# Design review: a minibinder for a bacterial cold-shock domain protein

The target is a bacterial protein containing a cold-shock domain (CSD), and the binder is a helical miniprotein of 74 residues.

Target sequence: MELKVEARNLDMRKGWLEKIEEEKAKLVRHYANFVLHLRVTIEATPGYKEGGYEVRLVASVPNDTVVVKRWGEKVRPILVEAFDVLGLRLKEIVRKKQNHKNVKVSEAIVAGNVSGTIKKLFPEDAYGFITTPDDDEVFFHENVLRDVSMHQLSEGDAVMLAITSGDKGPQASWVRMAKA

Starting binder: SEILERLLRDLTEEQRRSVYRIMRRAAKMPERERQMVINFFADYYADELEEQGFDYSESEVREGLLEILAEVNQ

The site includes a patch of target strands bearing F122, Y127, F129, F139 and H141, with charged K119, K120, E124, D125 and E137 nearby. It extends to K168, K74 and R76, and to the stretch from R13 to E22. The binder's third helix supplies much of the contact.

All structures and binding effects here are computed estimates, not measurements. Each step mutates the template, the best design so far, and is compared with it.

## 1. F40L

As far as predicted binding goes, F40L is strongly detrimental. Binder F40, in helix 3, rests against target F139 and H141, and with leucine no reliable complex emerges. The smaller side chain probably cannot replace a flat ring against these aromatic partners.

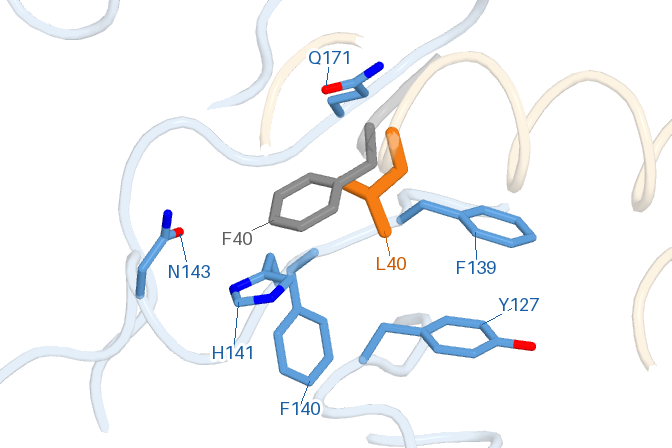
F40L near target F139 and H141, with the old side chain gray, the new one orange and target residues blue. Only one of the repeated predictions is pictured each time, with dashes for its possible hydrogen bonds; the description keeps to bonds found in a majority of the models.

## 2. A46Q

Bottom line on A46Q: poorer predicted binding. The helix 3 alanine only grazes target R76, whereas glutamine lies against it and forms a hydrogen bond. However, binder E51 loses its packing against target K74, so the new bond may come at a neighbor's expense.

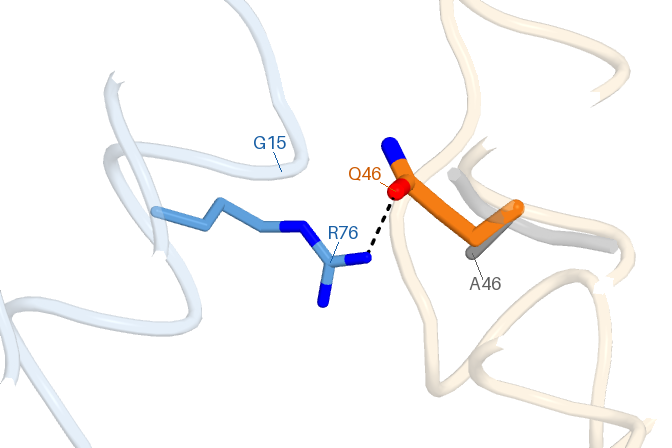
A46Q with target G15 and R76.

## 3. M29V and D47E

If M29V and D47E are engineered into this binder, the target is expected to find it a looser partner. Binder M29, in the loop before helix 3, touches target F122 and Y127, while D47, within that helix, forms a salt bridge to target K74. The mutant has no dependable placement. Valine may be too short to reach the rings, but the two effects cannot be separated.

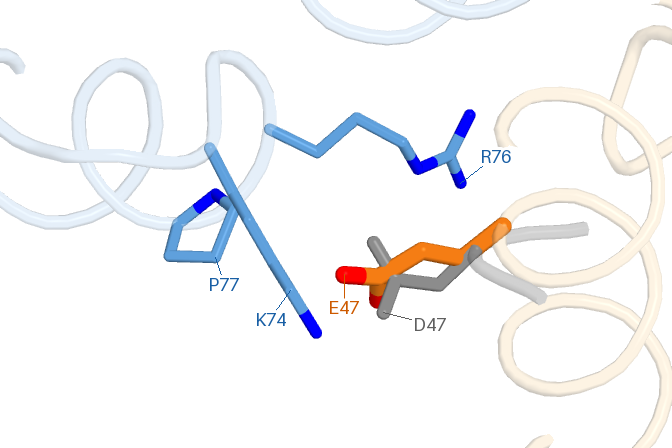
D47E with target K74, R76 and P77.

## 4. R32Y and L49W

Carrying R32Y and L49W, both in helix 3, the binder is predicted to bind better than the template. Y32 replaces a salt bridge to target E137 with a hydrogen bond and packing, and binder Y44 gains contact with target H141. Position 49 makes no lasting target contact with either side chain. Tyrosine's ring may improve the fit, though tryptophan could act indirectly. Both mutations enter the template.

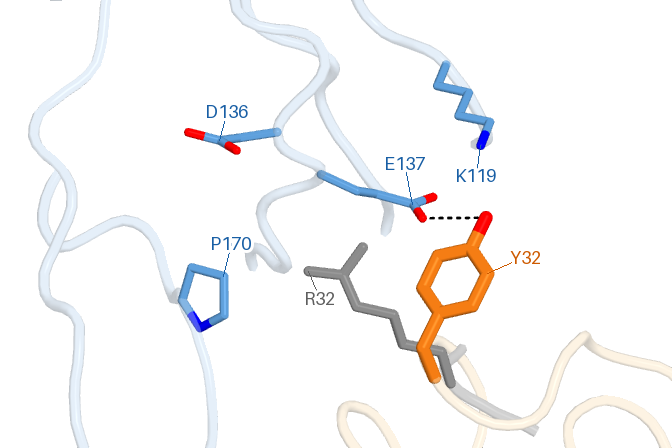
R32Y near target K119, E137 and P170.

## 5. M36Q and F40W

For modelled binding, M36Q with F40W is highly detrimental. Binder M36, in helix 3, nestles among target F129, E137, F139 and P170, next to the contact F40 makes with F139 and H141. The mutant cannot be placed with confidence. Added polarity and added bulk could each disturb this largely nonpolar patch.

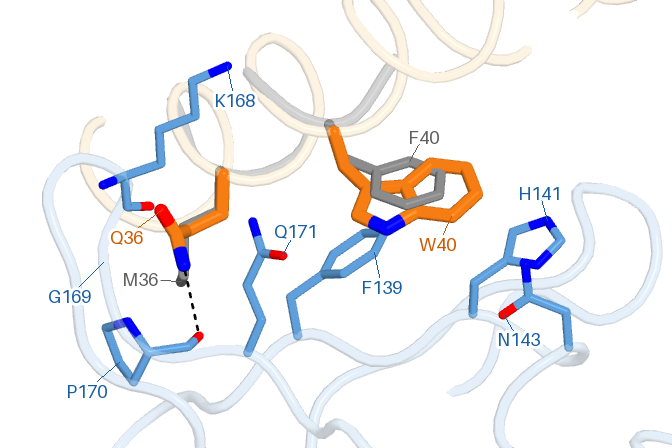
M36Q and F40W near target F139, H141, P170 and Q171.

## 6. E33Q and F40W

The verdict on E33Q with F40W is much poorer predicted binding. Binder E33, in helix 3, forms salt bridges to target K119 and K120 and lies against F129 and E137. With that charge removed and the ring at 40 enlarged, no trustworthy complex appears, leaving each mutation's share unclear.

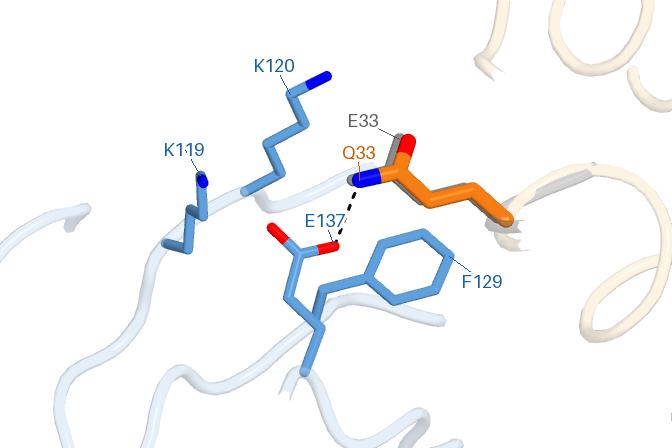
E33Q with target K119, K120, F129 and E137.

## 7. P30E and E58Q

With P30E and E58Q, the target should find the binder a looser partner, according to the prediction. Binder P30, in a loop, brushes target K120, and glutamate makes no stable contact there. In helix 4, Q58 keeps the backbone hydrogen bond to target E18 but gives up salt bridges to K19, R76 and K168. Those losses may outweigh relief from repulsion by E18 and E22, though removing proline could also matter.

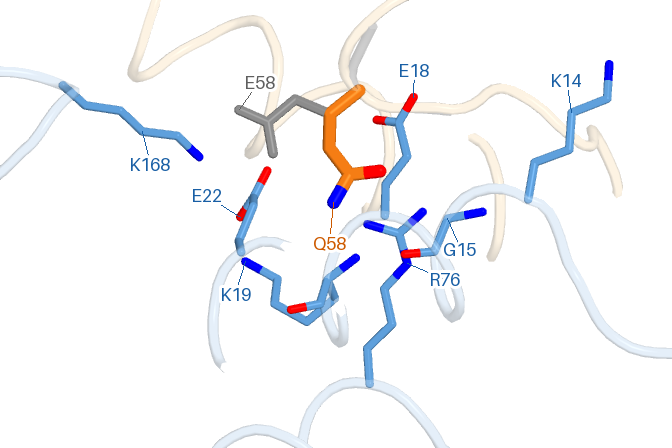
E58Q near target E18, K19, E22, R76 and K168.

## 8. I22Y and E51Y

Carrying I22Y and E51Y, the binder is predicted to bind far worse than the template. Binder I22, in helix 2, sits against target D125, and E51, in helix 3, pairs with target K74. The mutant yields no credible arrangement. Crowding at 22 and the lost charge at 51 are both plausible causes.

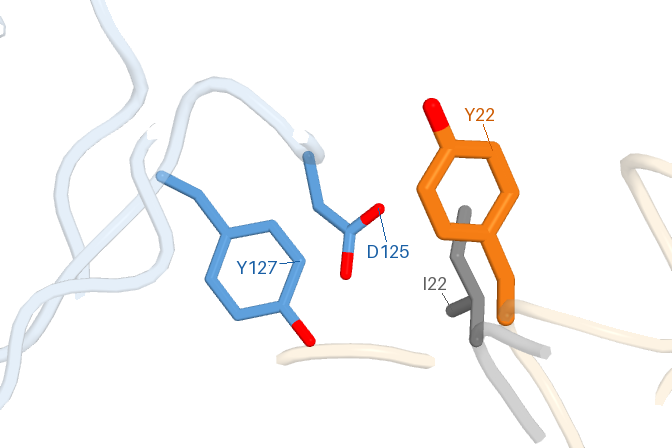
I22Y with target D125 and Y127.

## 9. Y44H and E58N

In computed binding, Y44H with E58N is detrimental. Binder Y44, in helix 3, leans on target H141, which histidine scarcely reaches. N58 hydrogen-bonds to target R76 and keeps its backbone bond to E18, but loses the glutamate's salt bridges. As in step 7, binder D43 switches from target R76 to K168, while E50 pairs with R76. Either the smaller ring or the missing charge could be responsible.

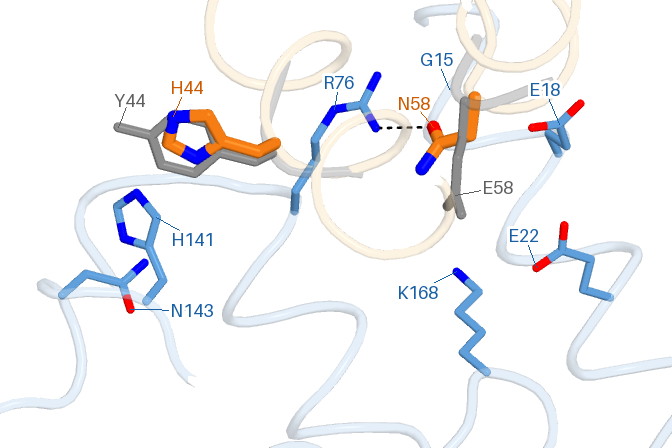
E58N and Y44H near target E18, R76, H141 and K168.

## 10. E33Q

The bottom line for E33Q alone is weaker predicted binding. Glutamine stays against target F129 and hydrogen-bonds to E137, but the salt bridges to K119 and K120 disappear. Pairing with these lysines seems worth more than avoiding the like charge of E137.

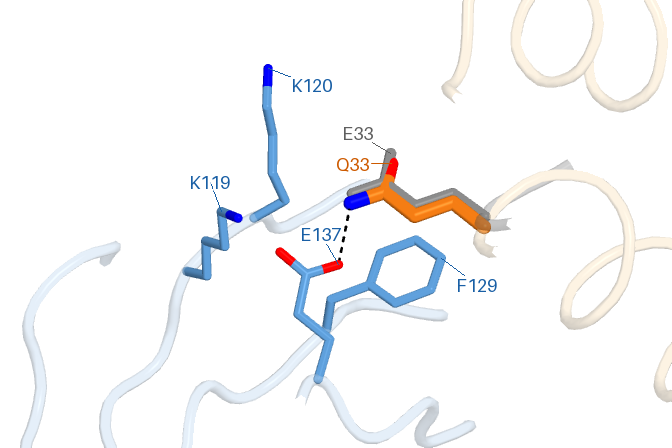
E33Q among target K119, K120, F129 and E137.

## 11. F40W

If F40W alone is introduced, the target is predicted to hold the binder more loosely. Tryptophan retains contact with target F139 and H141 and reaches Q171. However, binder M36 loses target P170, and binder Y44 loses H141. The larger ring appears to disturb its neighbors' fit.

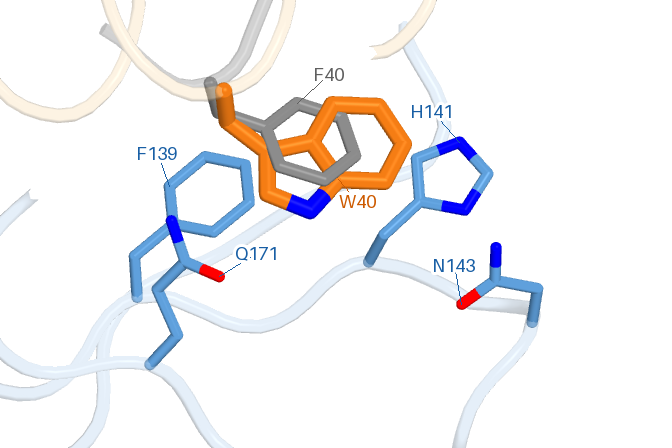
F40W with target F139, H141, N143 and Q171.

## 12. R25N

Carrying R25N, the binder has better predicted binding than the template. This helix 2 residue remains against target F122 but gives up salt bridges to E124 and D125. The contacts do not explain the gain, although binder R21 already pairs with both acids, so a second arginine may be dispensable. R25N joins the template.

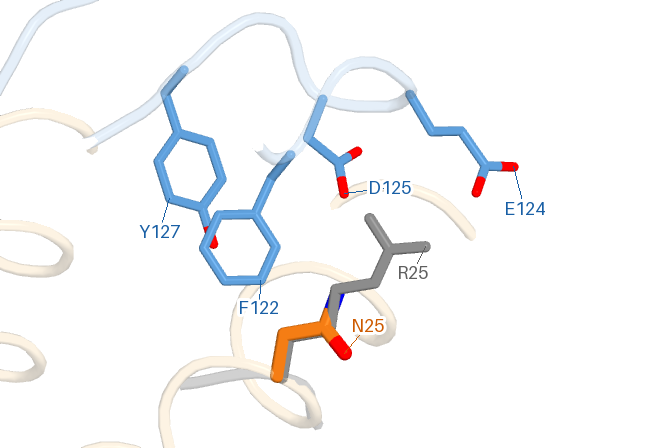
R25N with target F122, E124, D125 and Y127.

## 13. I22S and D55K

Where predicted binding is concerned, I22S with D55K is detrimental. Serine only skims target D125 and Y127. Binder D55, in the loop before helix 4, lies against target R13 and K14 and hydrogen-bonds to the K14 backbone. Lysine loses these contacts, plausibly through charge repulsion. The binder also shifts and loses the salt bridge from D47 to target K74, but neither mutation can be singled out.

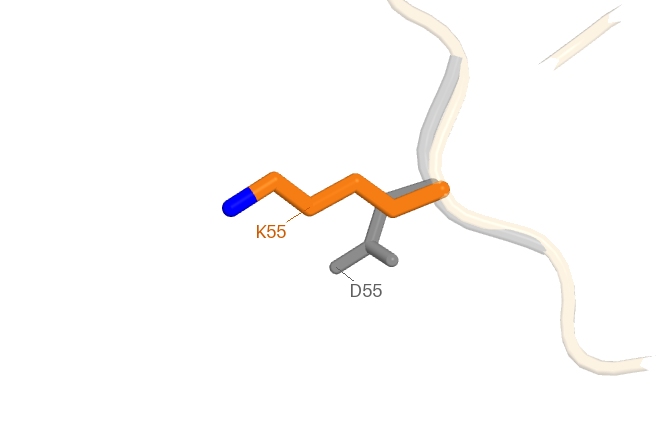
D55K, with the old binder overlaid on the new pose and no target residue close enough to draw.

## 14. M36Q

Bottom line on M36Q alone: far poorer predicted binding. Methionine touches target F129, E137, F139 and P170, whereas glutamine keeps only F139. The side chains are similar in length, which suggests that this spot needs nonpolar character. This mutation could by itself account for step 5.

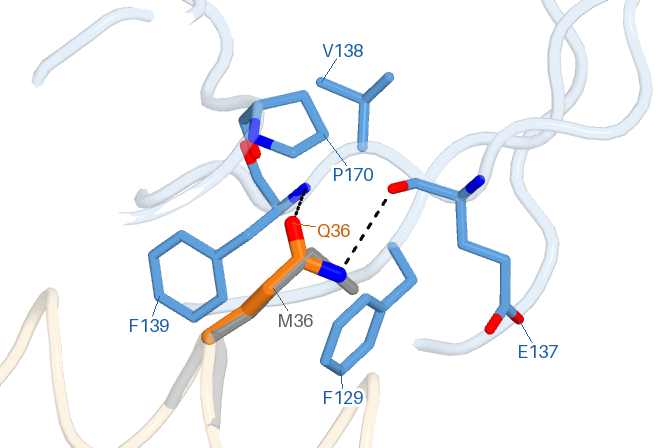
M36Q near target F129, E137, F139 and P170.

## 15. R6W and E58Y

Given R6W and E58Y, the target is expected to find the binder an essentially unchanged partner. In helix 1, W6 removes a like charge near target K14 and touches R70. Y58 rests against target K168, giving up its salt bridges and its backbone bond to E18. Elsewhere, binder D43 gains a salt bridge to target K168, and E51 loses its bridge to K74. Gains and losses may cancel, and the template stays as it is.

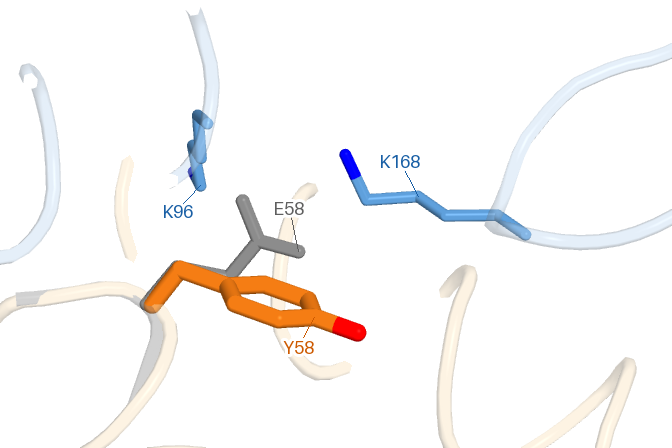
E58Y near target K96 and K168, with the old binder overlaid on the new pose.

## 16. Y44F

Carrying Y44F, the binder is modelled to bind about as well as the template. Phenylalanine meets target H141 just as tyrosine does, so the hydroxyl appears unimportant. The template keeps Y44.

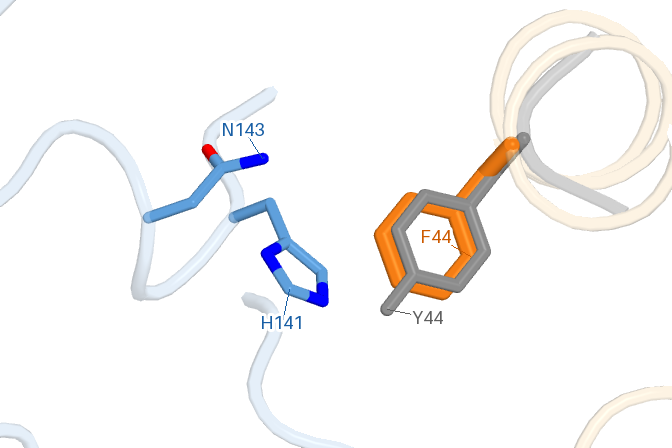
Y44F with target H141 and N143.

## 17. M29L and D47N

As far as computed binding goes, M29L with D47N is beneficial. Leucine keeps contact with target F122 and F129 while releasing Y127. N47 trades the salt bridge to target K74 for packing and a hydrogen bond with R76. In helix 2, binder R21 gains a hydrogen bond to the target E124 backbone, and N25 leaves F122 to bond with D125. Binder Y32 loses its packing against E137. The added hydrogen bonds may explain the gain, which belongs to the pair. Both mutations enter the template.

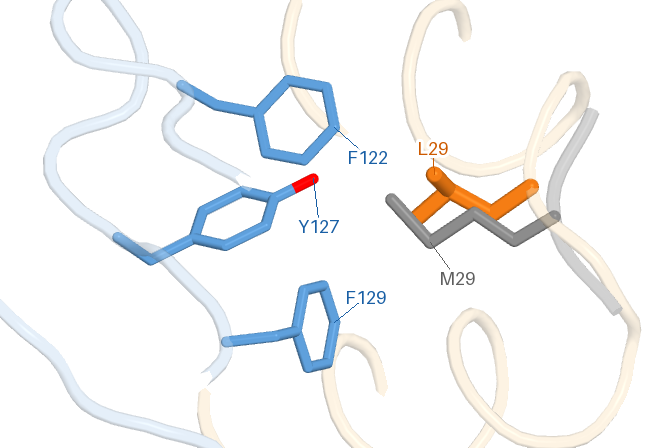
M29L with target F122, Y127 and F129.

## 18. E33Q and F40M

The result for E33Q with F40M is much weaker predicted binding. Q33 hydrogen-bonds to target K120 and E137 but forms no salt bridges. M40 touches target F139, K168 and Q171 but loses H141, while binder M36 loses E137 and F139. E33Q is already unfavorable in step 10, and removing the ring at 40 probably adds to the damage.

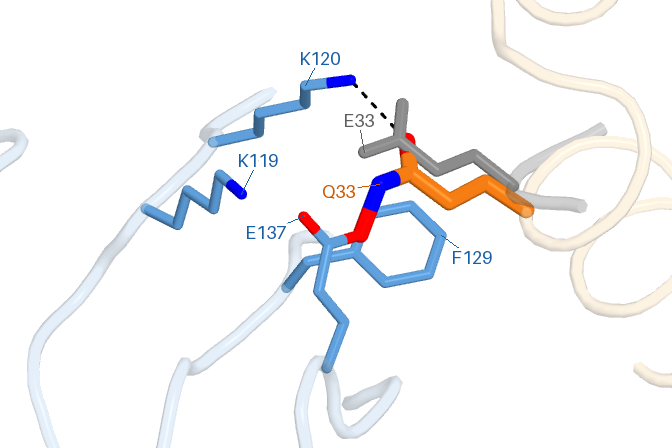
E33Q beside target K119, K120, F129 and E137.

## The final design

The best design comes from step 17 and carries R25N, M29L, R32Y, D47N and L49W. Its interface is modelled with confidence, and its predicted binding is far better than that of the starting binder.

Final binder: SEILERLLRDLTEEQRRSVYRIMRNAAKLPEYERQMVINFFADYYANEWEEQGFDYSESEVREGLLEILAEVNQ

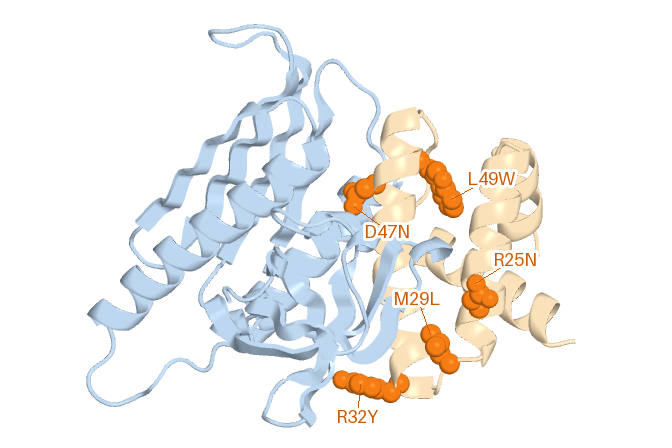
The final complex, with the target pale blue, the binder pale orange and the side chains that differ from the start as orange spheres.

## What this target wants

The predictions favor a nonpolar core on binder helix 3: methionine at 36 against target F129 and F139, and phenylalanine at 40 against F139 and H141. Binder V37 and F41 also cover this patch but are untested. Tyrosine and phenylalanine serve equally at 44.

Around that core, they favor an acid at binder 33 for target K119 and K120, and asparagine over arginine at 25. L29 with N47, and Y32 with W49, are supported only as pairs. Binder I22, E51 and D55 are sensible to retain, though the evidence comes from double mutations.

The predictions argue against glutamine at 33, 36 or 46, and against leucine, tryptophan or probably methionine at 40. A new hydrogen bond or a larger side chain is no guarantee of improvement here, particularly when neighboring contacts are lost.